User: What surface of the target does this binder cover?

Reply: It covers an arginine-rich patch of strands, loops and a little helix on a DUF4365 domain-containing protein from Actinokineospora. Every structure and outcome here comes from computed predictions of the interface, not from measurement.

User: The target sequence is MVDHRRVVADRAINRVTSLFQESGHVVQRIDGHNDFGEDLYVSLNESRRPTGYTIAVQVKGGASYRSARGYRVRVRQHRDSWRKANAPVVCIVYDPTTDHLCWANASEQLRRTQHLRSIEVLRTDILNATSVDAFVQHMGQYIAAAREPAP

The starting design, an 84-residue minibinder, is MSPETRAALERLAEHIEDLFPQQDYNRVNDLMEEADRAEDIEPYLDEIRAVAAKHLKTPEERARFEELLQEFAAAARRSFARRQ

This is the structural model for those sequences.
Amino acid sequence: MVDHRRVVADRAINRVTSLFQESGHVVQRIDGHNDFGEDLYVSLNESRRPTGYTIAVQVKGGASYRSARGYRVRVRQHRDSWRKANAPVVCIVYDPTTDHLCWANASEQLRRTQHLRSIEVLRTDILNATSVDAFVQHMGQYIAAAREPAP
Amino acid sequence: MSPETRAALERLAEHIEDLFPQQDYNRVNDLMEEADRAEDIEPYLDEIRAVAAKHLKTPEERARFEELLQEFAAAARRSFARRQ
């Protein structure tokens, strides 16, 4: 019997990849042989022009990530690598029961709470064709702010 | 949630992080959040114990779990009392 959890996980990665590619961004799949807790790199574009910004994306698929406010993704062994990553890490959860992708800026949450165990992904932070431009703008602002030292 | 109660929650979460599947890890964390808001936390603690019983294999794991759960319960009860 096919492992349904594996099928859902693969579908989640495919859905995220398709969304970013169809929205004009460059997606690179990270080979699973090097498990640093990141599945994709996405090079962000605005108005079909490169921004020079890259994000790392961790994709989770399945109802098992549900929590009271949306989804909760354990950081576990990736806390240090995500904190040290040059590109910010975004967690995206695919919920097969709603067919929604929901997102959270994991790097931002880890910056606020040094020993955070889980990334909270709100069910209201939906990522789709109508919201992806706002997502890109948010991540561009986050990256730009992170590169500027405090005055 | 008070910082004391949050710290107790985090110690319990650390104990179960690698012992529970994602769904039940999330369930226990959600139950602890609900318990912190409740006047009577015992039904939440009972459900947390029922979830944990599925995954804790050794007497040592079970004893540590119960110790941490009692620390959480005490912190949650103190926090609730202060809000009254």
């Amino acid at each position: 019997m096919v492992d349904h959890r594996r099928v859902v996980a693969d579908r989640a990665i495919n859905r995220v990849t398709s969304l970013f590619q169809e929205s004009g961004h460059v997606v690179q799949r990270i080979d699973g042989h090097n498990d640093f807790g990141e599945d994709l790199y996405v090079s962000l574009n605005e108005s079909r022009r490169p921004t020079g910004y890259t994000i790392a994306v961790q994709v989770k698929g399945g109802a098992s990530y549900r929590s009271a406010r949306g989804y909760r993704v354990r950081v576990r062994q990736h806390r240090d690598s995500w904190r040290k990553a040059n590109a910010p890490v975004v967690c995206i959860v695919y919920d097969p029961t709603t067919d929604h992708l929901c997102w959270a800026n994991a790097s931002e949450q880890l910056r606020r709470t040094q020993h955070l165990r889980s990334i909270e992904v709100l069910r209201t932070d939906i990522l789709n064709a109508t919201s992806v431009d706002a997502f890109v703008q948010h991540m561009g602002q986050y990256i730009a702010a992170a590169r500027e030292p405090a005055p | 949630m008070s910082p004391e109660t949050r710290a107790a929650l985090e110690r319990l979460a650390e104990h179960i992080e690698d012992l529970f599947p994602q769904q039940d890890y999330n369930r226990v964390n959600d139950l602890m959040e609900e318990a912190d808001r409740a006047e009577d936390i015992e039904p939440y603690l009972d459900e947390i114990r029922a979830v944990a019983a599925k995954h804790l294999k050794t007497p040592e794991e079970r004893a540590r779990f119960e110790e941490l759960l009692q620390e959480f319960a005490a912190a949650a009860r103190r926090s609730f009392a202060r809000r009254q």

How do they meet?

Reply: The binder's first helix presents Glu10, Glu14 and Glu17 to target Arg117, and Asp18 to target Arg76. The following loop meets target Arg74. From the second helix, Gln22, Gln23, Tyr25, Asn26 and Asp30 reach the target between Ser64 and Arg74. Each trial edits the incumbent, the best binder so far.

User: What comes of changing glutamate 17 to aspartate, glutamine 22 to glutamate and glutamate 34 to alanine?

Reply: The predicted effect is negative. Asp17 and Glu22 both form salt bridges with target Arg74, but position 17 stops resting against target Arg76, and position 22 loses its hydrogen bond to the target's Arg72 backbone. Glutamate lacks glutamine's amide donor, which may matter more than added charge. Position 34 has no lasting contact either way.

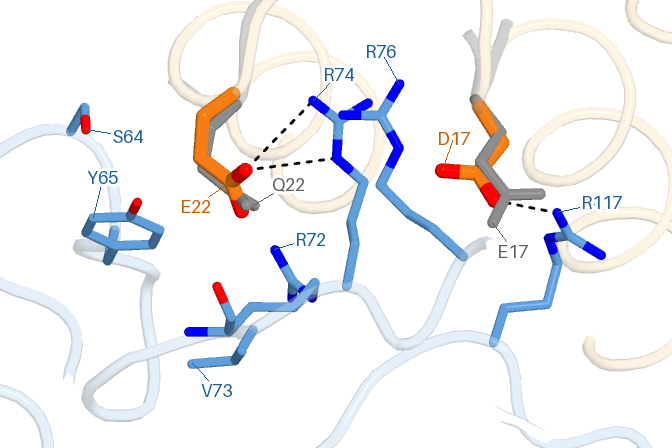
Glutamine 22 to glutamate and glutamate 17 to aspartate near target Arg72, Arg74 and Arg76, with old side chains gray, new ones orange and target residues blue. Throughout, dashed lines are the polar contacts of just the one model drawn; some don't hold up in repeat predictions, and the text doesn't count them.

User: What about glutamate 14 to leucine with glutamine 22 to asparagine?

Reply: This pair underperforms in silico. Leu14 still lies against target Arg117 but cannot pair with its charge, and Glu10 also loses its salt bridge there. Asn22 hydrogen bonds to target Tyr65 and Arg74 instead of the Arg72 backbone, perhaps because its amide has less reach.

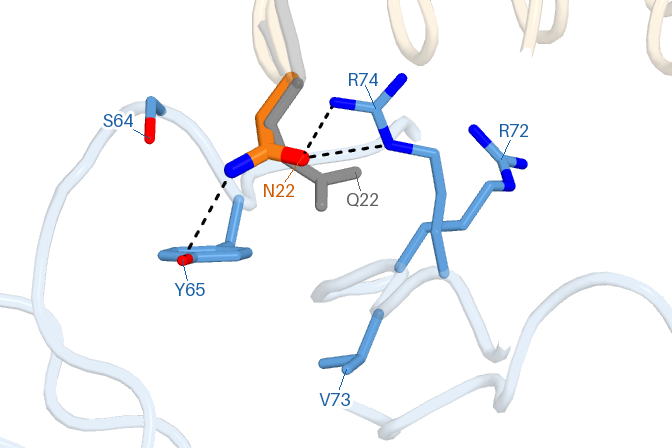
Glutamine 22 to asparagine beside target Tyr65, Arg72 and Arg74.

User: And glutamate 10 to aspartate, glutamine 22 to aspartate and glutamate 61 to glutamine?

Reply: The combination is predicted to impair binding. The shorter Asp10 only grazes target Arg117. Asp22 gains a salt bridge with target Arg74 but gives up the bond to the Arg72 backbone. Binder position 61, in the fourth helix, makes no sustained contact before or after.

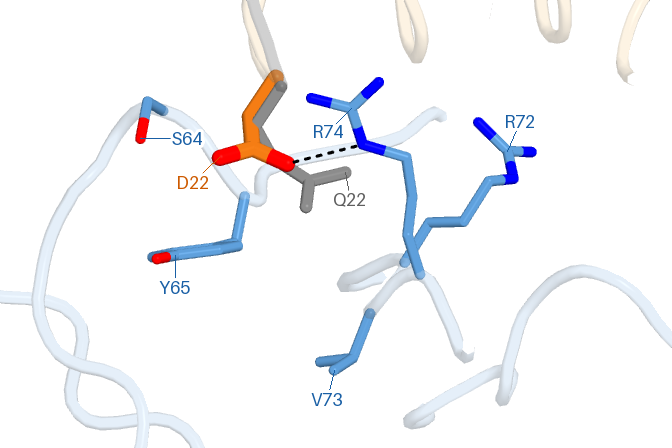
Glutamine 22 to aspartate with target Tyr65, Arg72 and Arg74.

User: How do aspartate 18 to glutamate, glutamine 23 to asparagine and tyrosine 25 to glutamate fare?

Reply: Their predicted effect is strongly negative. The binder cannot be placed reliably, so only the old contacts offer clues: Asp18 pairs with target Arg76, Gln23 sits against target Ser64, and Tyr25 lies on target Arg74. Aromatic rings suit arginine's flat end, so removing one may contribute.

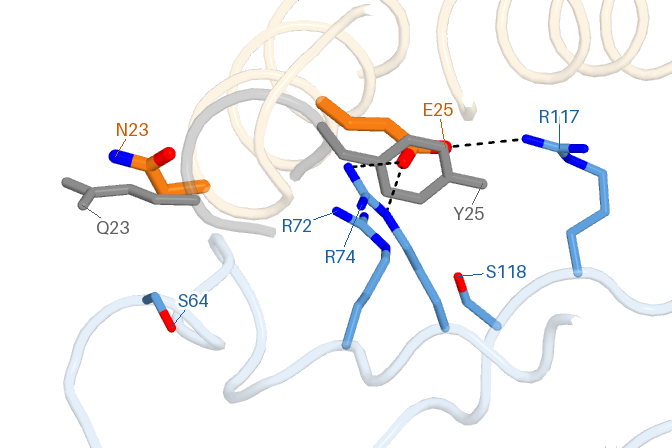
Tyrosine 25 to glutamate and glutamine 23 to asparagine with target Ser64 and Arg74.

User: What about glutamate 10 to tyrosine, glutamate 14 to aspartate and asparagine 29 to glutamine?

Reply: In silico, this underperforms the incumbent. Tyr10 replaces a salt bridge to target Arg117 with packing, and Glu17 loses its bridge too, although Asp14 keeps one. In the second helix, Gln29 settles against target Arg72. The lost charge pairing may outweigh that gain.

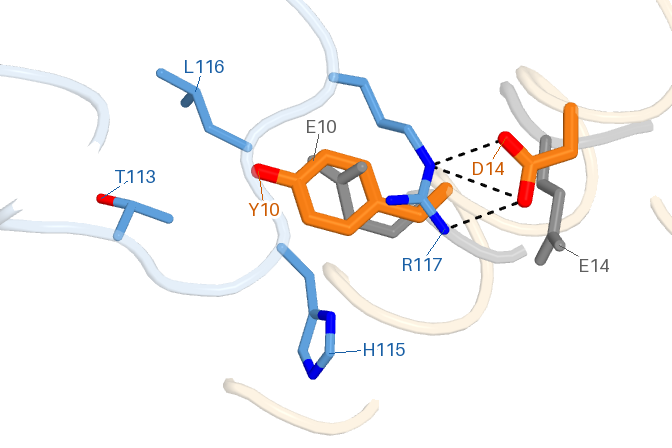
Glutamate 10 to tyrosine and glutamate 14 to aspartate near target His115 and Arg117.

User: And glutamate 10 to glutamine with glutamine 23 to valine?

Reply: These edits are predicted to impair binding greatly. Gln10 hardly reaches target Arg117, and Val23 loses both the packing and the backbone-to-backbone hydrogen bond with target Ser64. Valine branches close to the main chain and might disturb this part of the helix, though the trial does not separate the edits.

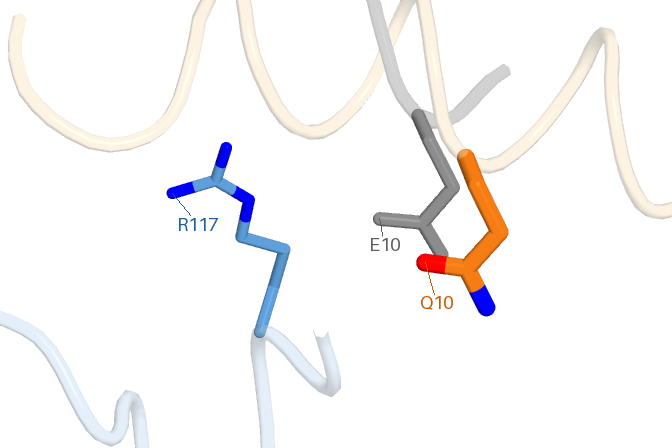
Glutamate 10 to glutamine beside target Arg117.

User: What follows from glutamate 10 to asparagine and glutamine 22 to leucine?

Reply: A large negative effect is predicted, and no dependable arrangement of the complex emerges. Asparagine removes the charge facing target Arg117, while leucine's side chain cannot hydrogen bond to the target's Arg72 backbone. Either loss could contribute.

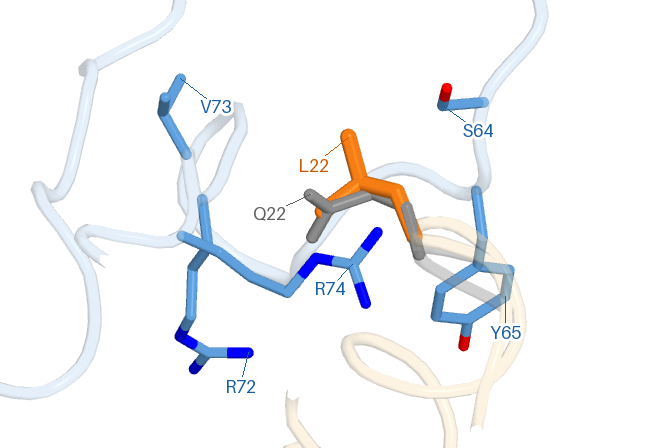
Glutamine 22 to leucine with target Tyr65, Arg72 and Arg74.

User: How about glutamate 14 to isoleucine and aspartate 30 to serine?

Reply: The variant underperforms badly in silico, and its placement is uncertain. In the incumbent, Glu14 pairs with target Arg117, while Asp30 pairs with target Arg72 and hydrogen bonds to the target's Ala68 backbone. Removing both acids plausibly loosens both contacting helices.

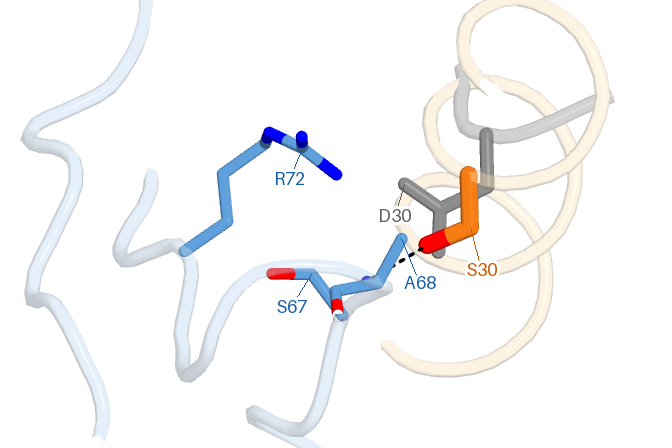
Aspartate 30 to serine with target Ser67, Ala68 and Arg72.

User: And glutamate 14 to aspartate with tyrosine 25 to leucine?

Reply: The predicted effect is sharply negative, with no trustworthy structure to inspect. Asp14 keeps its salt bridge to target Arg117 in an earlier trial, so suspicion falls on exchanging the broad ring against target Arg74 for a smaller, branched side chain. That remains an inference.

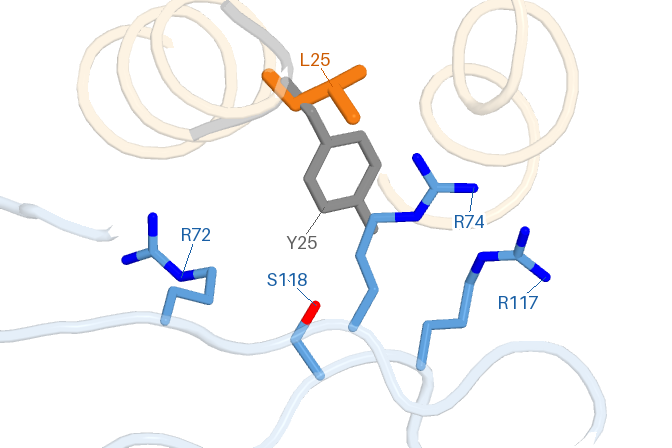
Tyrosine 25 to leucine with target Arg72, Arg74 and Ser118.

User: What about glutamate 10 to alanine and glutamate 17 to aspartate?

Reply: The predicted effect is about neutral, so the starting design remains the incumbent. Ala10 nearly leaves target Arg117, and Glu14 loses its salt bridge there. Asp17, however, pairs with target Arg74 and Arg76 as well as Arg117. This may compensate, or Glu10 may simply contribute little.

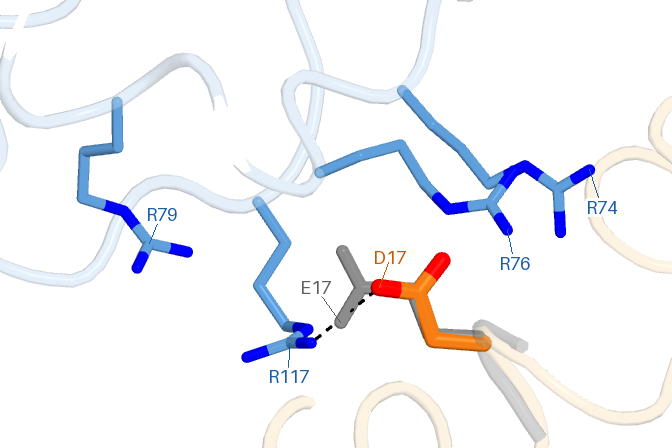
Glutamate 17 to aspartate among target Arg74, Arg76 and Arg117.

User: How do glutamate 14 to glutamine, tyrosine 25 to tryptophan and asparagine 26 to glutamate compare?

Reply: Together they are predicted to impair binding severely, leaving the binder's position unresolved. Asn26 hydrogen bonds to the target backbone at Tyr65, Arg66 and Arg72, a network that a longer side chain without a donor probably cannot sustain. The bulkier ring and the neutralized position 14 may add to the cost.

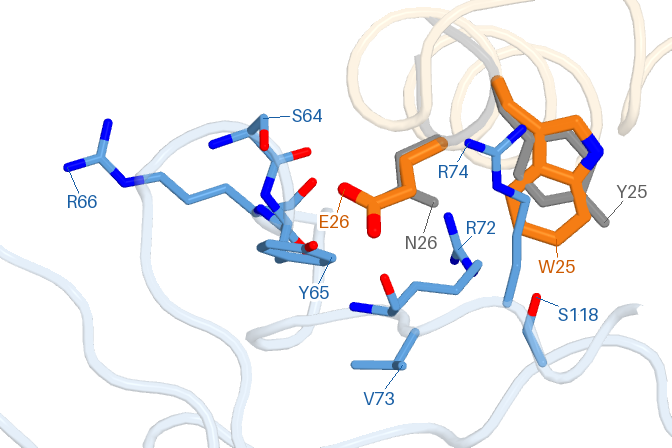
Asparagine 26 to glutamate and tyrosine 25 to tryptophan, overlaid on the earlier design's pose, near target Tyr65, Arg66, Arg72 and Arg74.

User: And proline 21 to threonine with asparagine 29 to tyrosine?

Reply: This pair outperforms the incumbent in silico, and both edits carry forward. Where Asn29 only brushes target Arg72, Tyr29 lies against it, plausibly because its ring offers a broad face. Thr21, in the loop, stays as marginal to target Arg74 as proline. Binder Glu33 gains a salt bridge with target Arg69, while Glu10 loses its bridge to target Arg117 and Glu17 its packing on target Arg76. Neither edit can take sole credit.

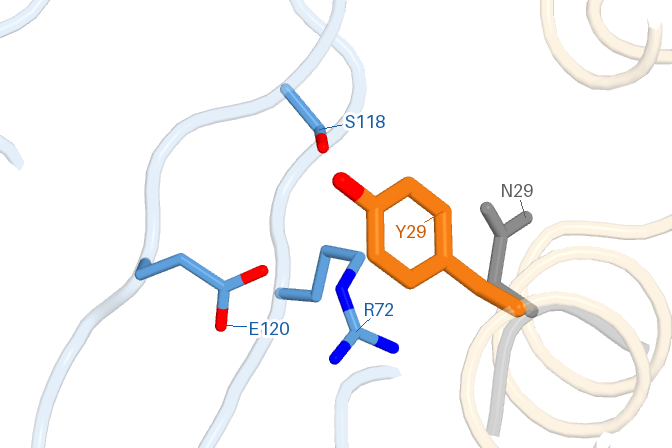
Asparagine 29 to tyrosine near target Arg72, Ser118 and Glu120.

User: What about threonine 21 to aspartate and glutamine 22 to glutamate?

Reply: They are predicted to impair binding. Asp21 remains at the fringe of target Arg74. Glu22 forms a salt bridge with that arginine but loses hydrogen bonds to the target backbone at Arg72 and Arg74. Again, charge seems a poor substitute for the amide.

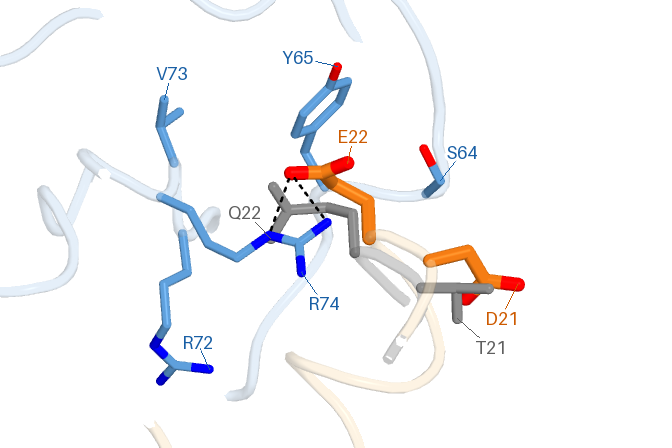
Glutamine 22 to glutamate and threonine 21 to aspartate near target Tyr65, Arg72 and Arg74.

User: How about glutamate 10 to aspartate, isoleucine 41 to proline and phenylalanine 80 to tyrosine?

Reply: The predicted effect is positive, and this variant becomes the incumbent. The contacts do not explain why. Position 10 only skims target Arg117 before and after, and positions 41 and 80, in the binder's third and fourth helices, have no persistent target contact.

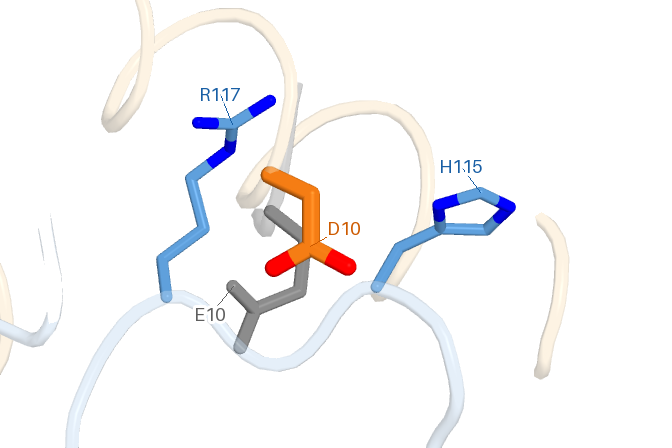
Glutamate 10 to aspartate near target His115 and Arg117.

User: And aspartate 18 to serine with glutamate 33 to leucine?

Reply: This underperforms by a wide margin in silico. Position 18 loses its salt bridge with target Arg76 and position 33 its bridge with target Arg69, and neither replacement makes much contact. Charge pairing at the edges of the patch appears to matter, although the trial cannot apportion the loss.

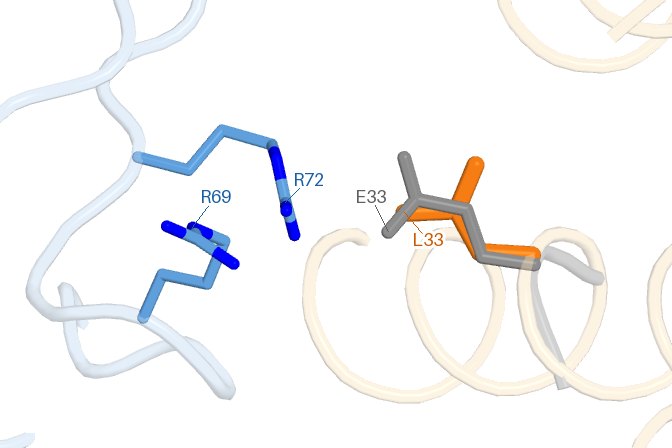
Glutamate 33 to leucine near target Arg69 and Arg72.

User: What comes of aspartate 18 to leucine, glutamine 22 to asparagine and glutamine 23 to glutamate?

Reply: The predicted effect is heavily negative, and the binder sits differently. Leu18 lies against target Arg72 instead of pairing with Arg76, Asn22 reaches target Arg72, Gln109 and Leu116, and Glu23 leaves target Ser64 without finding a stable partner. The original residues probably help set the binder's orientation.

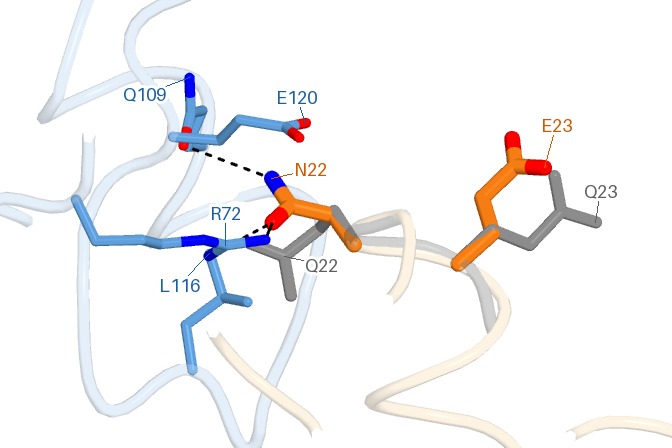
Glutamine 22 to asparagine and glutamine 23 to glutamate, with the old binder overlaid on the new pose, near target Arg72, Gln109 and Leu116.

User: What about glutamate 14 to lysine, phenylalanine 20 to leucine and aspartate 30 to glutamate?

Reply: These are predicted to impair binding drastically, and no reliable docked position results. Lys14 would bring positive charge toward target Arg117, and Glu30 may be too long for the niche at target Ser67 and Ala68. Phe20 bonds to target Arg74 through its own backbone, so its side chain's role is unclear.

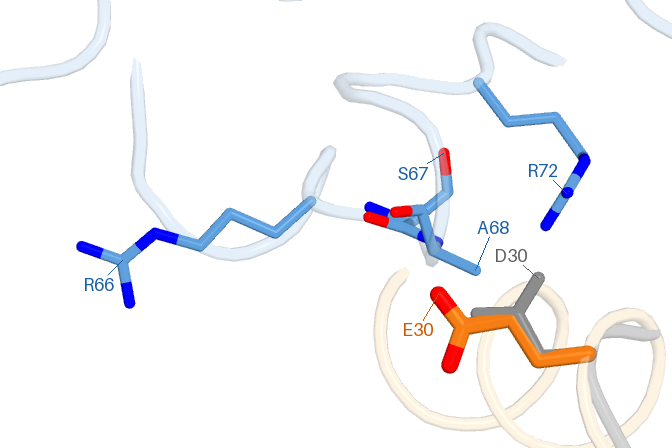
Aspartate 30 to glutamate, overlaid on the earlier design's pose, near target Ser67, Ala68 and Arg72.

User: And glutamine 22 to tyrosine with aspartate 30 to asparagine?

Reply: In silico the pair greatly underperforms, and the complex is too uncertain to read new contacts from. Tyrosine may crowd the space Gln22 occupies by target Tyr65 and Arg74. Asparagine keeps aspartate's size but lacks the charge that pairs with target Arg72.

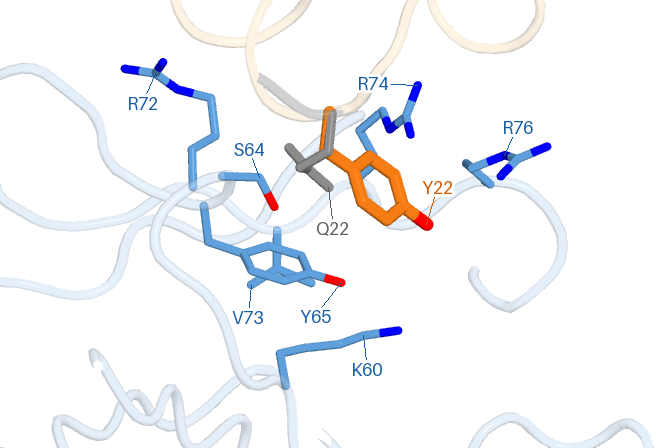
Glutamine 22 to tyrosine, overlaid on the earlier design's pose, near target Tyr65, Arg72 and Arg74.

User: How do tyrosine 29 to aspartate and proline 41 to isoleucine fare?

Reply: Their predicted effect is strongly negative. Asp29 stays against target Arg72 and even adds a salt bridge, yet Gln22 loses its hydrogen bond to target Arg74, Asn26 its backbone bond to target Arg72, and Glu33 its bridge to target Arg69. The ring may support these neighboring contacts, but reverting position 41, which makes no regular target contact, could also matter.

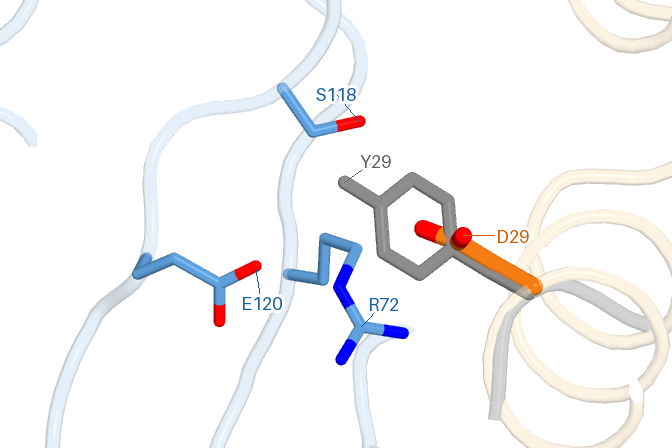
Tyrosine 29 to aspartate near target Arg72, Ser118 and Glu120.

User: Which design is best overall?

Reply: The incumbent, which far outperforms the start in silico. It carries glutamate 10 to aspartate, proline 21 to threonine, asparagine 29 to tyrosine, isoleucine 41 to proline and phenylalanine 80 to tyrosine.

Its sequence is MSPETRAALDRLAEHIEDLFTQQDYNRVYDLMEEADRAEDPEPYLDEIRAVAAKHLKTPEERARFEELLQEFAAAARRSYARRQ

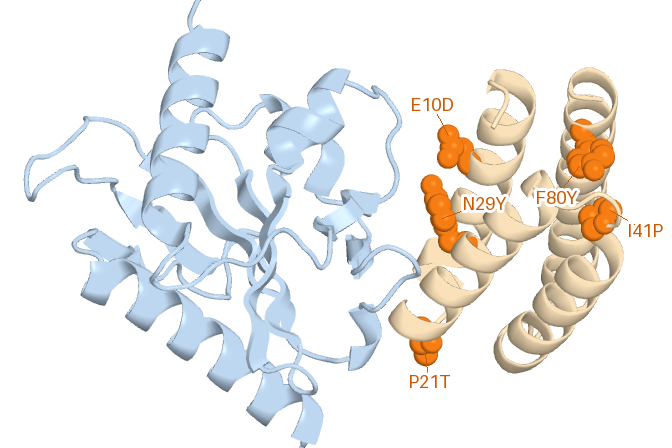
The final complex, with the target pale blue, the binder pale orange and side chains that differ from the start as orange spheres.

User: What does this target want from a binder?

Reply: The predictions favor neutral amides at the center, where binder Gln22 and Asn26 hydrogen bond to the target backbone and Gln23 rests on target Ser64. They favor tyrosines at binder positions 25 and 29, against target Arg74 and Arg72. Around these, they favor acids facing the target's arginines: Glu14 and Glu17 for Arg117, Asp18 for Arg76, Asp30 for Arg72 and Glu33 for Arg69. Position 10 looks more permissive, and position 17 may accept aspartate.

Because every trial combines edits, these preferences are inferences. The predictions argue against replacing Gln22, losing the tyrosine rings, or neutralizing or reversing the paired acids. They also discourage adding an acid wherever an arginine is near: variants that gain a salt bridge at binder position 22 or 29 lose hydrogen bonds and underperform in silico.